Biochemist: The target is a bacterial acyl carrier protein.

Target sequence: MSSELRDKIIQFIYDEYVDDGTEVDDNTPLISSGLVDSFSMVSLKMYLEQEFEIEIDDDEASTEEFETVSRIQSLVNRKLQERQ

Starting minibinder: NNFNVSEAEAKARRKEVRRLMKRALARKGGDEETMQLLAPLYVAFRMPITSERVERVIRELAKDEELREVVEVVARLSVSKKFAEFVRRVLASQ

The two are predicted to dock like this:
């Protein structure tokens, strides 16, 4: 489950935002590097909500929470556990 | 043929749609309501999604002449025939 979740998130970010073969791993800075801009943060939030059938509040979709794949994965895992 | 494209072409189309949406948003002054309509349209285009919620997003965007043009380009750039036809049907029913 968690490696499948991680792989989906990394694959989406790589497919959407990486043009030059830059590696994306769990700790790659996404927001502070400029790889994911403000429009992209909103669309990424909505993609995660749709893909995993969760609800992410606007205050949870902060630059701090979306800074790395590891943080995004932790947020998604928390929201999935809250549904249980 | 718009629907039988390489992964590289599909990626280029997604980049073009994001560029178009960001340009339209900037012309609206970064308006939050516009952002909250364009972002779900992008996700619907990307996945794709043809739902009543997406229909309402399209109808709201289509009230503005510039944003309607964005919706039309989004349909043209879709790799999904079903999504492209869905968008065109919604626009025609305005």
């Amino acid at each position: 489950m968690s490696s499948e979740l991680r792989d989906k998130i990394i694959q989406f970010i790589y497919d959407e935002y990486v043009d030059d073969g830059t590696e994306v791993d769990d700790n790659t800075p996404l927001i502070s590097s400029g790889l994911v801009d403000s429009f992209s943060m909103v669309s990424l939030k909505m993609y995660l909500e749709q893909e995993f059938e969760i609800e992410i509040d606007d205050d949870e979709a902060s630059t701090e929470e979306f800074e790395t794949v590891s943080r995004i994965q932790s947020l998604v895992n928390r929201k999935l556990q809250e549904r249980q | 043929n718009n629907f039988n494209v390489s992964e590289a072409e599909a990626k280029a189309r997604r980049k073009e749609v994001r560029r178009l949406m960001k340009r339209a948003l900037a012309r609206k002054g970064g308006d939050e309501e516009t952002m909250q309509l364009l972002a779900p349209l992008y996700v619907a285009f990307r996945m794709p999604i043809t739902s009543e919620r997406v229909e309402r997003v399209i109808r709201e965007l289509a009230k503005d002449e510039e944003l309607r043009e964005v919706v039309e380009v989004v349909a043209r750039l879709s790799v999904s025939k079903k999504f492209a036809e869905f968008v065109r049907r919604v626009l025609a029913s305005q």

Structural biologist: All structures and outcomes here are computed predictions, not measurements.

Biochemist: What does p.Met47Arg do in the binder's second helix?

Structural biologist: It ranks far worse than the starting design, our template. Met47 lies against target Gln50. Arginine hydrogen bonds to that residue instead, but binder Ile49 loses Gln50 and Val43 loses target Ser43 and Tyr47. The new bond apparently cannot repay the lost packing.

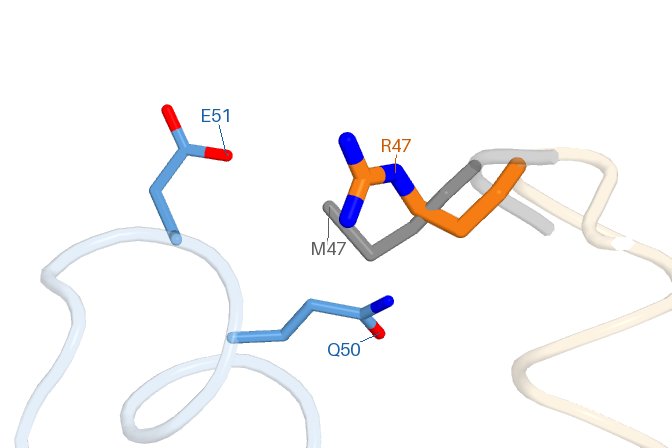
Binder edit p.Met47Arg near target Gln50 and Glu51, with the old side chain gray, the new one orange and target residues blue. Only one of the repeated predictions is pictured each time, with dashes for its possible hydrogen bonds; the text follows the consensus of the predictions, so the two can differ.

Biochemist: And p.Lys11Glu, in the first helix?

Structural biologist: It is predicted to diminish binding sharply. Lys11 donates a hydrogen bond to the backbone of target Val18, whereas glutamate only grazes target Asp15. A carboxylate cannot replace that donor, and this acidic stretch probably repels it.

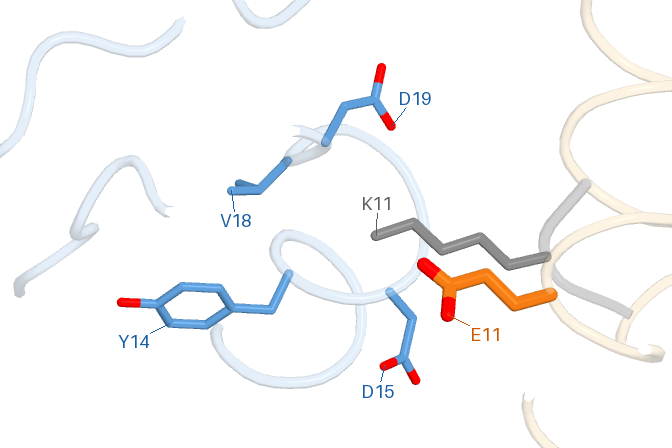
Binder edit p.Lys11Glu beside target Tyr14, Asp15, Val18 and Asp19.

Biochemist: What about p.Lys22His, further along that helix?

Structural biologist: This mutant is expected to be a much weaker binder. Lys22 forms a salt bridge with target Asp37 and rests on target Phe39. Histidine touches both, but offers Asp37 a hydrogen bond in place of the bridge. Since histidine is mostly neutral, the charge seems to matter.

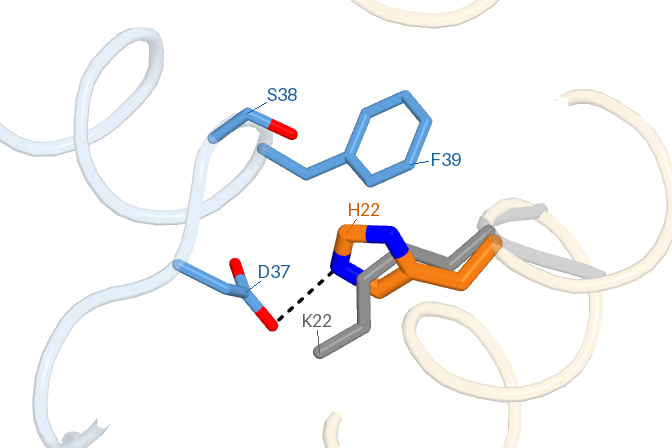
Binder edit p.Lys22His with target Asp37, Ser38 and Phe39, the old binder overlaid on the new pose.

Biochemist: How does p.Arg14Tyr + p.Met21Glu fare?

Structural biologist: It ranks far worse. In the template's first helix, Arg14 pairs with target Glu16 and Met21 covers target Phe39. The mutant cannot be placed reliably, so its contacts are unknown. Removing a positive charge or putting a carboxylate against an aromatic ring could each be costly.

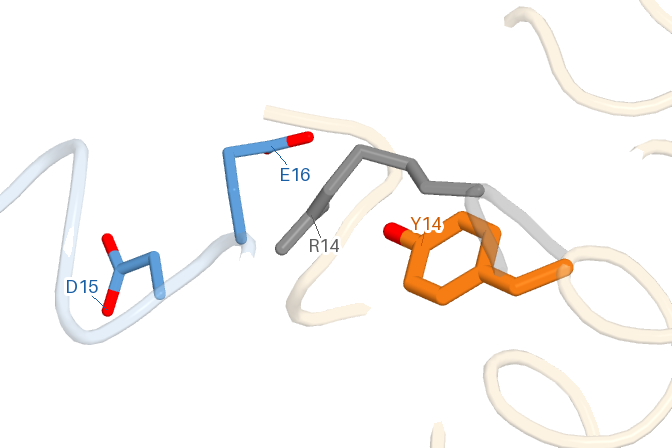
Binder edit p.Arg14Tyr near target Asp15 and Glu16, the mutant overlaid on the template's pose.

Biochemist: What happens with p.Pro40Gln in the second helix?

Structural biologist: It is predicted to stabilize the complex, and this mutant becomes the template. Glutamine leans on target Met46 just as proline does, while binder Arg18 gains contact with target Tyr17. Proline lacks the backbone amide hydrogen that helices use, so the benefit may come from a better-formed helix.

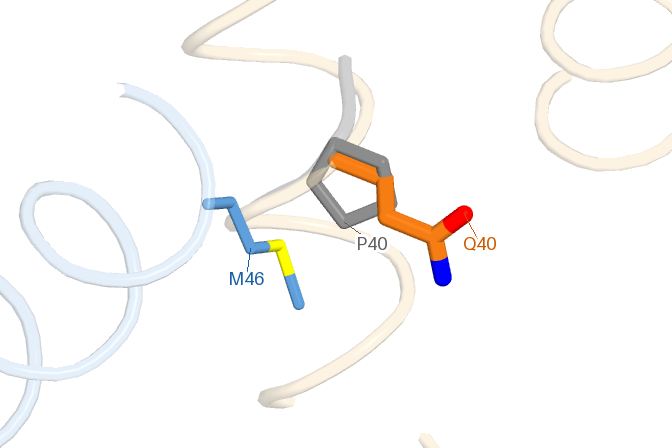
Binder edit p.Pro40Gln beside target Met46.

Biochemist: On that template, what about p.Arg14Gly + p.Gln36Tyr?

Structural biologist: The pair is predicted to be very harmful. Gln36, in the second helix, only brushes target Val42 and Met46, while tyrosine settles on Val42 and hydrogen bonds to target Lys45. Glycine, however, gives up Arg14's salt bridge to target Glu16 and its hydrogen bond to the target Asp15 backbone. That loss may dominate, though the edits are not separated.

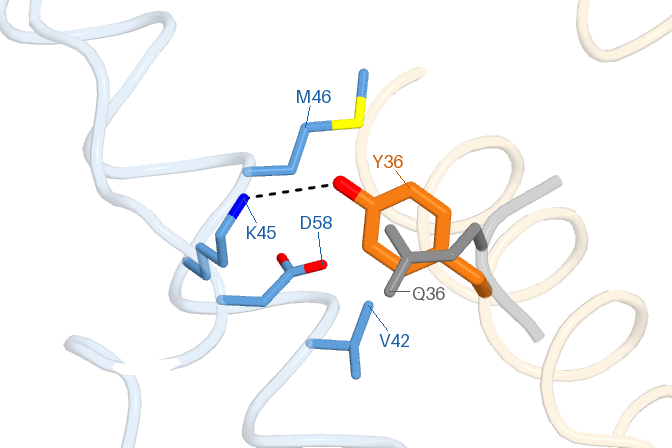
Binder edit p.Gln36Tyr among target Val42, Lys45, Met46 and Asp58.

Biochemist: And p.Gln40Ala + p.Val79Thr?

Structural biologist: Together they are predicted to boost binding, so both enter the template. Alanine retains little of glutamine's contact with target Met46, and binder loop residue 79 has no lasting target contact before or after. Binder Met47 gains target Tyr47, while Arg18 loses target Tyr17. Alanine's preference for helices might help, but the contacts offer no clear explanation, and neither edit can be credited alone.

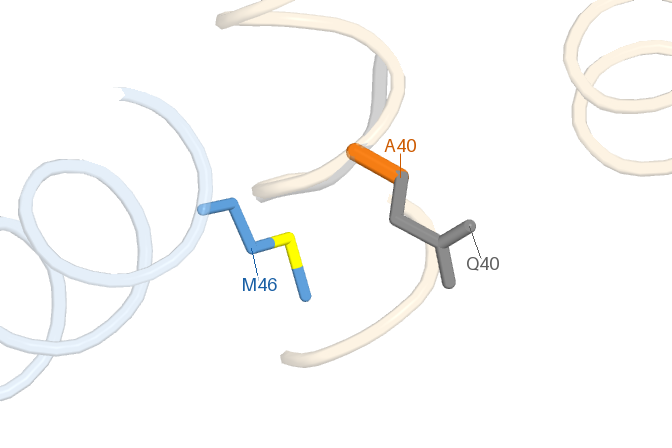
Binder edit p.Gln40Ala beside target Met46.

Biochemist: What does p.Lys22Phe do?

Structural biologist: It ranks worse than the new template. The salt bridge to target Asp37 disappears, and the ring hardly reaches target Phe39. Lysine seems to suit this spot because its hydrocarbon stem lies on the aromatic ring while its charged tip meets the acid.

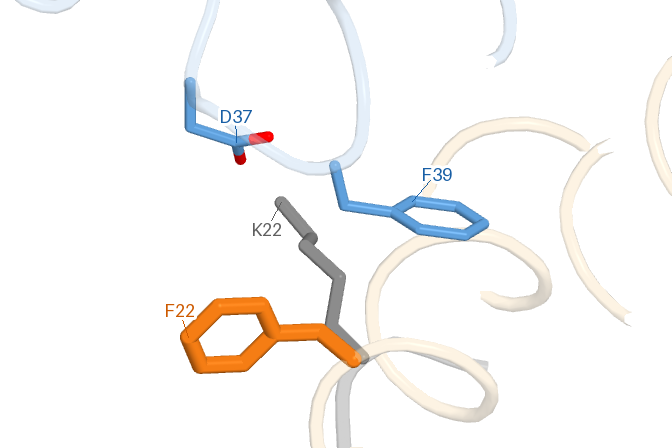
Binder edit p.Lys22Phe with target Asp37 and Phe39.

Biochemist: How about p.Arg14Tyr + p.Ala39Ser?

Structural biologist: That is predicted to destabilize the complex severely. Tyrosine merely skims target Glu16, losing arginine's bonds to it and to target Asp15. In the second helix, binder Ala39 nestles among target Phe39, Val42, Ser43 and Met46. Serine keeps all but Phe39, yet brings a hydroxyl into a largely nonpolar site. Either edit could contribute.

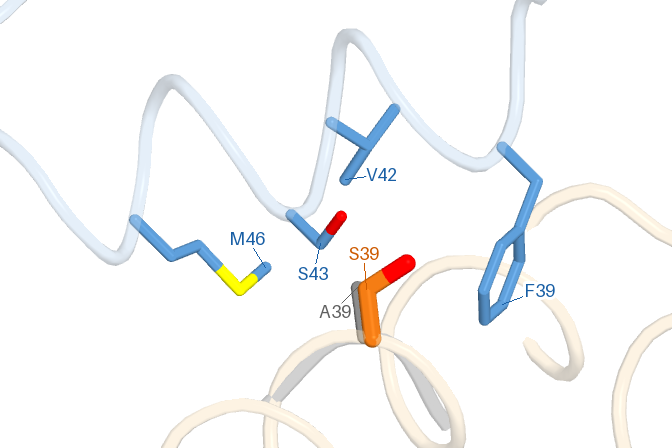
Binder edit p.Ala39Ser among target Phe39, Val42, Ser43 and Met46.

Biochemist: What comes of p.Gln36Leu + p.Met47Arg?

Structural biologist: A much weaker binder is expected. Leucine preserves the contact that Gln36 makes with target Met46 in this template. Arginine exchanges Met47's packing against target Tyr47 and Gln50 for glancing contact with Gln50 and Glu51. Its poor showing alone on the starting design makes it the likelier cause.

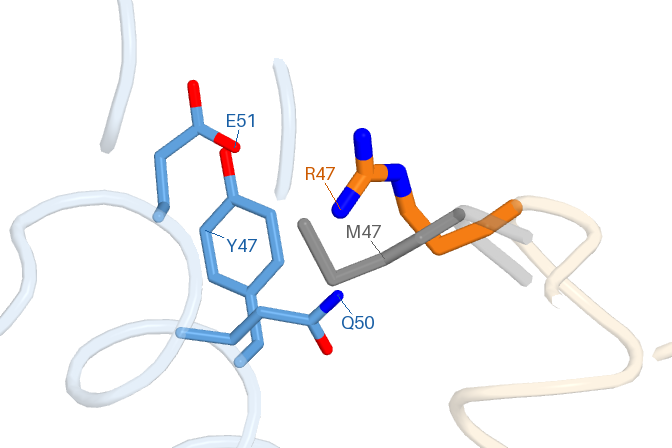
Binder edit p.Met47Arg near target Tyr47, Gln50 and Glu51.

Biochemist: And p.Ala39Leu by itself?

Structural biologist: It ranks far worse. No dependable arrangement of the complex emerges, so leucine's contacts cannot be read. Alanine's methyl group already meets target Phe39, Val42, Ser43 and Met46, which suggests there is no room for a bulky side chain, even a hydrophobic one.

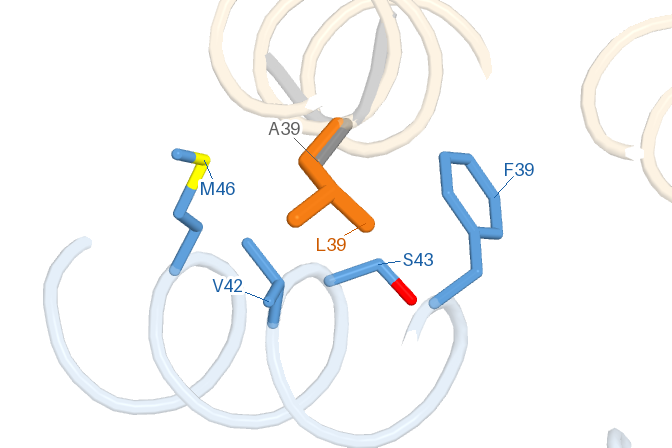
Binder edit p.Ala39Leu with target Phe39, Val42, Ser43 and Met46, the mutant overlaid on the template's pose.

Biochemist: What is the prediction for p.Met35Phe + p.Ala39Glu, both in the second helix?

Structural biologist: They are predicted to diminish binding greatly. Met35 rests on target Val42, whereas phenylalanine contacts target Ser38 and Phe39. Glutamate keeps only Val42 of alanine's partners, and binder Tyr42 loses its hydrogen bond to target Glu16. A larger, charged residue at binder position 39 plausibly shifts the interface, although the phenylalanine may share the blame.

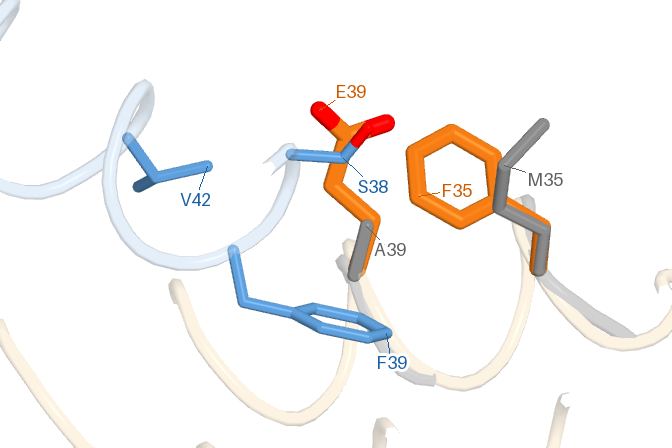
Binder edits p.Met35Phe + p.Ala39Glu with target Ser38, Phe39 and Val42, the old binder overlaid on the new pose.

Biochemist: How does p.Met21Ile + p.Leu38Arg compare?

Structural biologist: It ranks far worse. These positions, in the first and second helices respectively, touch target Phe39 both before and after. Elsewhere, binder Ala39 loses that ring, Val43 loses target Tyr47 and Arg14 loses the target Asp15 backbone. Arginine may be costly to bury, and branched isoleucine may fit less easily than flexible methionine.

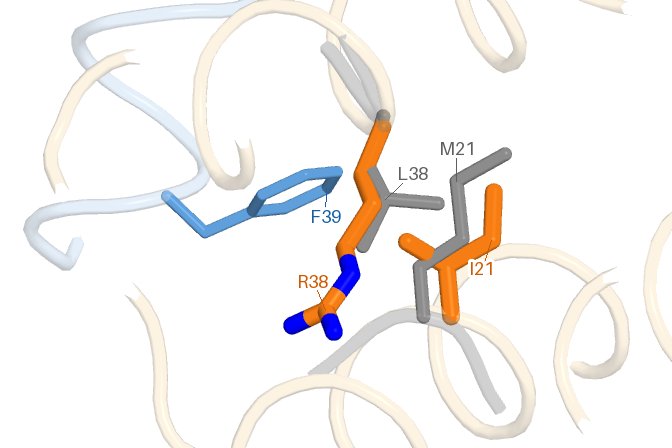
Binder edits p.Met21Ile + p.Leu38Arg around target Phe39.

Biochemist: What about p.Arg14Ala alone?

Structural biologist: It is predicted to be very harmful. Alanine makes no stable target contact, so the salt bridge to target Glu16 and the bond to the target Asp15 backbone both go. This isolates position 14, and because alanine suits helices, the likely cause is the loss of arginine's reach and charge.

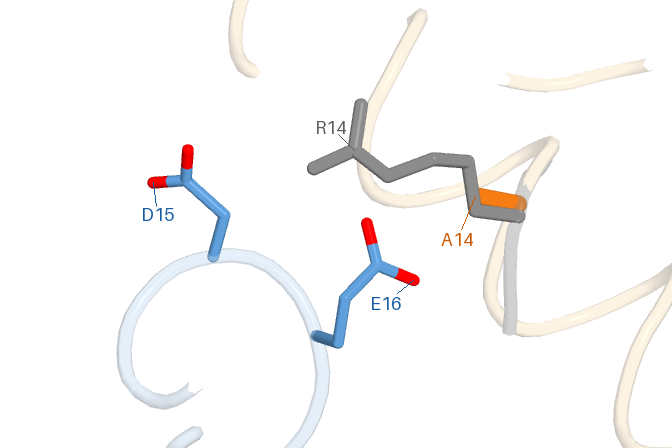
Binder edit p.Arg14Ala near target Asp15 and Glu16.

Biochemist: And p.Arg18His + p.Leu25Met, in the first helix?

Structural biologist: This mutant is expected to be a weaker binder. Arg18 holds target Glu16 through a salt bridge and a hydrogen bond to its backbone, while histidine lies against target Phe39 instead. Methionine also reaches that ring, which Leu25 only grazes. Extra packing there apparently does not make up for releasing Glu16.

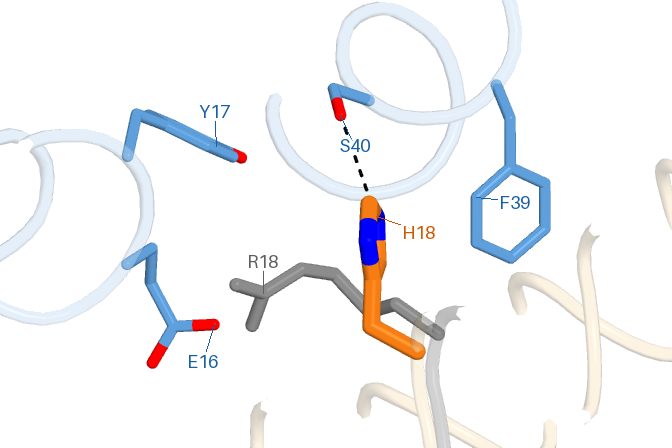
Binder edit p.Arg18His among target Glu16, Tyr17, Phe39 and Ser40.

Biochemist: What does p.Tyr42Phe + p.Arg53His do?

Structural biologist: It is predicted to destabilize the complex. Tyr42, in the second helix, hydrogen bonds to target Glu16; phenylalanine still touches it but lacks the hydroxyl. Position 53, in the third helix, has no persistent target contact either way. The missing bond is the simpler explanation, though an effect on the binder's fold remains possible.

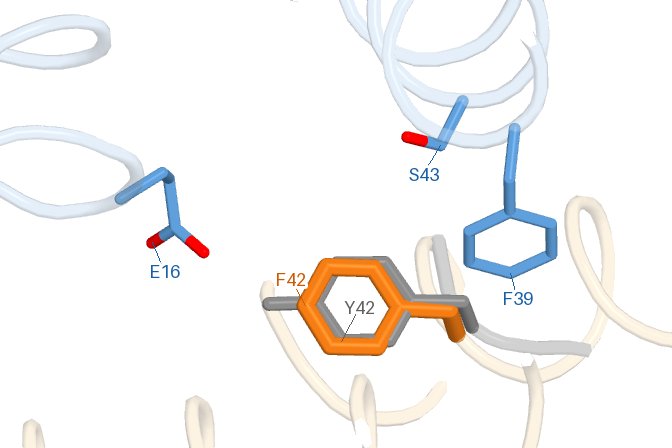
Binder edit p.Tyr42Phe with target Glu16, Phe39 and Ser43.

Biochemist: And p.Tyr42Leu?

Structural biologist: It ranks worse. Leucine sits against target Phe39 with no bond to target Glu16, and binder Arg46 loses its packing against target Phe12 and Glu16. As with phenylalanine, nonpolar contact seems an inadequate substitute for tyrosine's hydrogen bond.

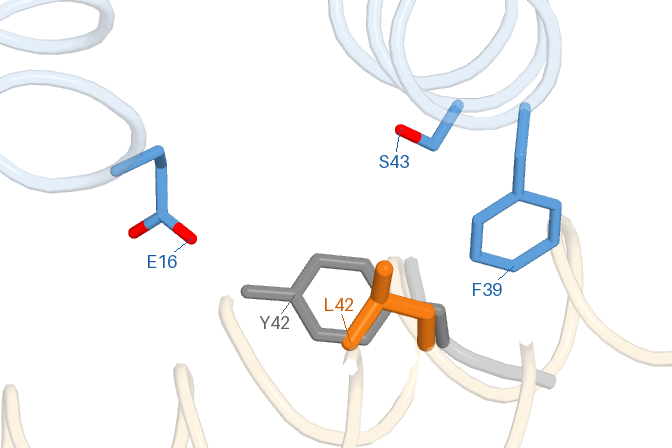
Binder edit p.Tyr42Leu with target Glu16, Phe39 and Ser43.

Biochemist: Which design comes out best overall?

Structural biologist: The template carrying p.Pro40Ala + p.Val79Thr relative to the start, with position 40 reached by way of glutamine. It ranks far better than the starting design, and its interface is predicted with confidence.

Final sequence: NNFNVSEAEAKARRKEVRRLMKRALARKGGDEETMQLLAALYVAFRMPITSERVERVIRELAKDEELREVVEVVARLSTSKKFAEFVRRVLASQ

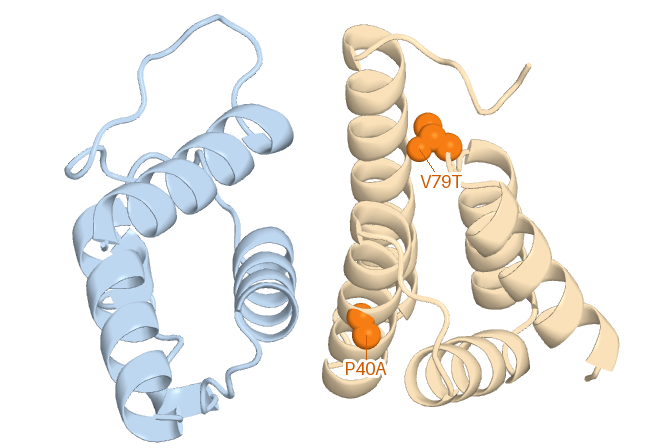
The whole final complex, with the target pale blue, the binder pale orange and the side chains from p.Pro40Ala + p.Val79Thr as orange spheres.

Biochemist: So what does this target want from a binder?

Structural biologist: The predictions favor long, positive side chains and hydrogen bond donors facing its acidic residues. Target Glu16 is the hub, held by binder Arg14, Arg18, Arg46 and the Tyr42 hydroxyl. Binder Lys11 bonds to the target Val18 backbone, while Lys15 and Lys22 pair with target Asp19 and Asp37.

Alongside, they favor close nonpolar packing: binder Met21 and Leu38 on target Phe39, Met35 on target Val42, and Val43, Met47 and Ile49 along the target helix from Ser43 to Gln50. Binder position 39 appears to need a small, nonpolar residue, and position 40 seems better without proline.

They argue against a negative charge at binder position 11, neutral replacements for Arg14 or Lys22, bulk at 39, arginine at 47, and giving up bonds to target Glu16 in exchange for extra packing.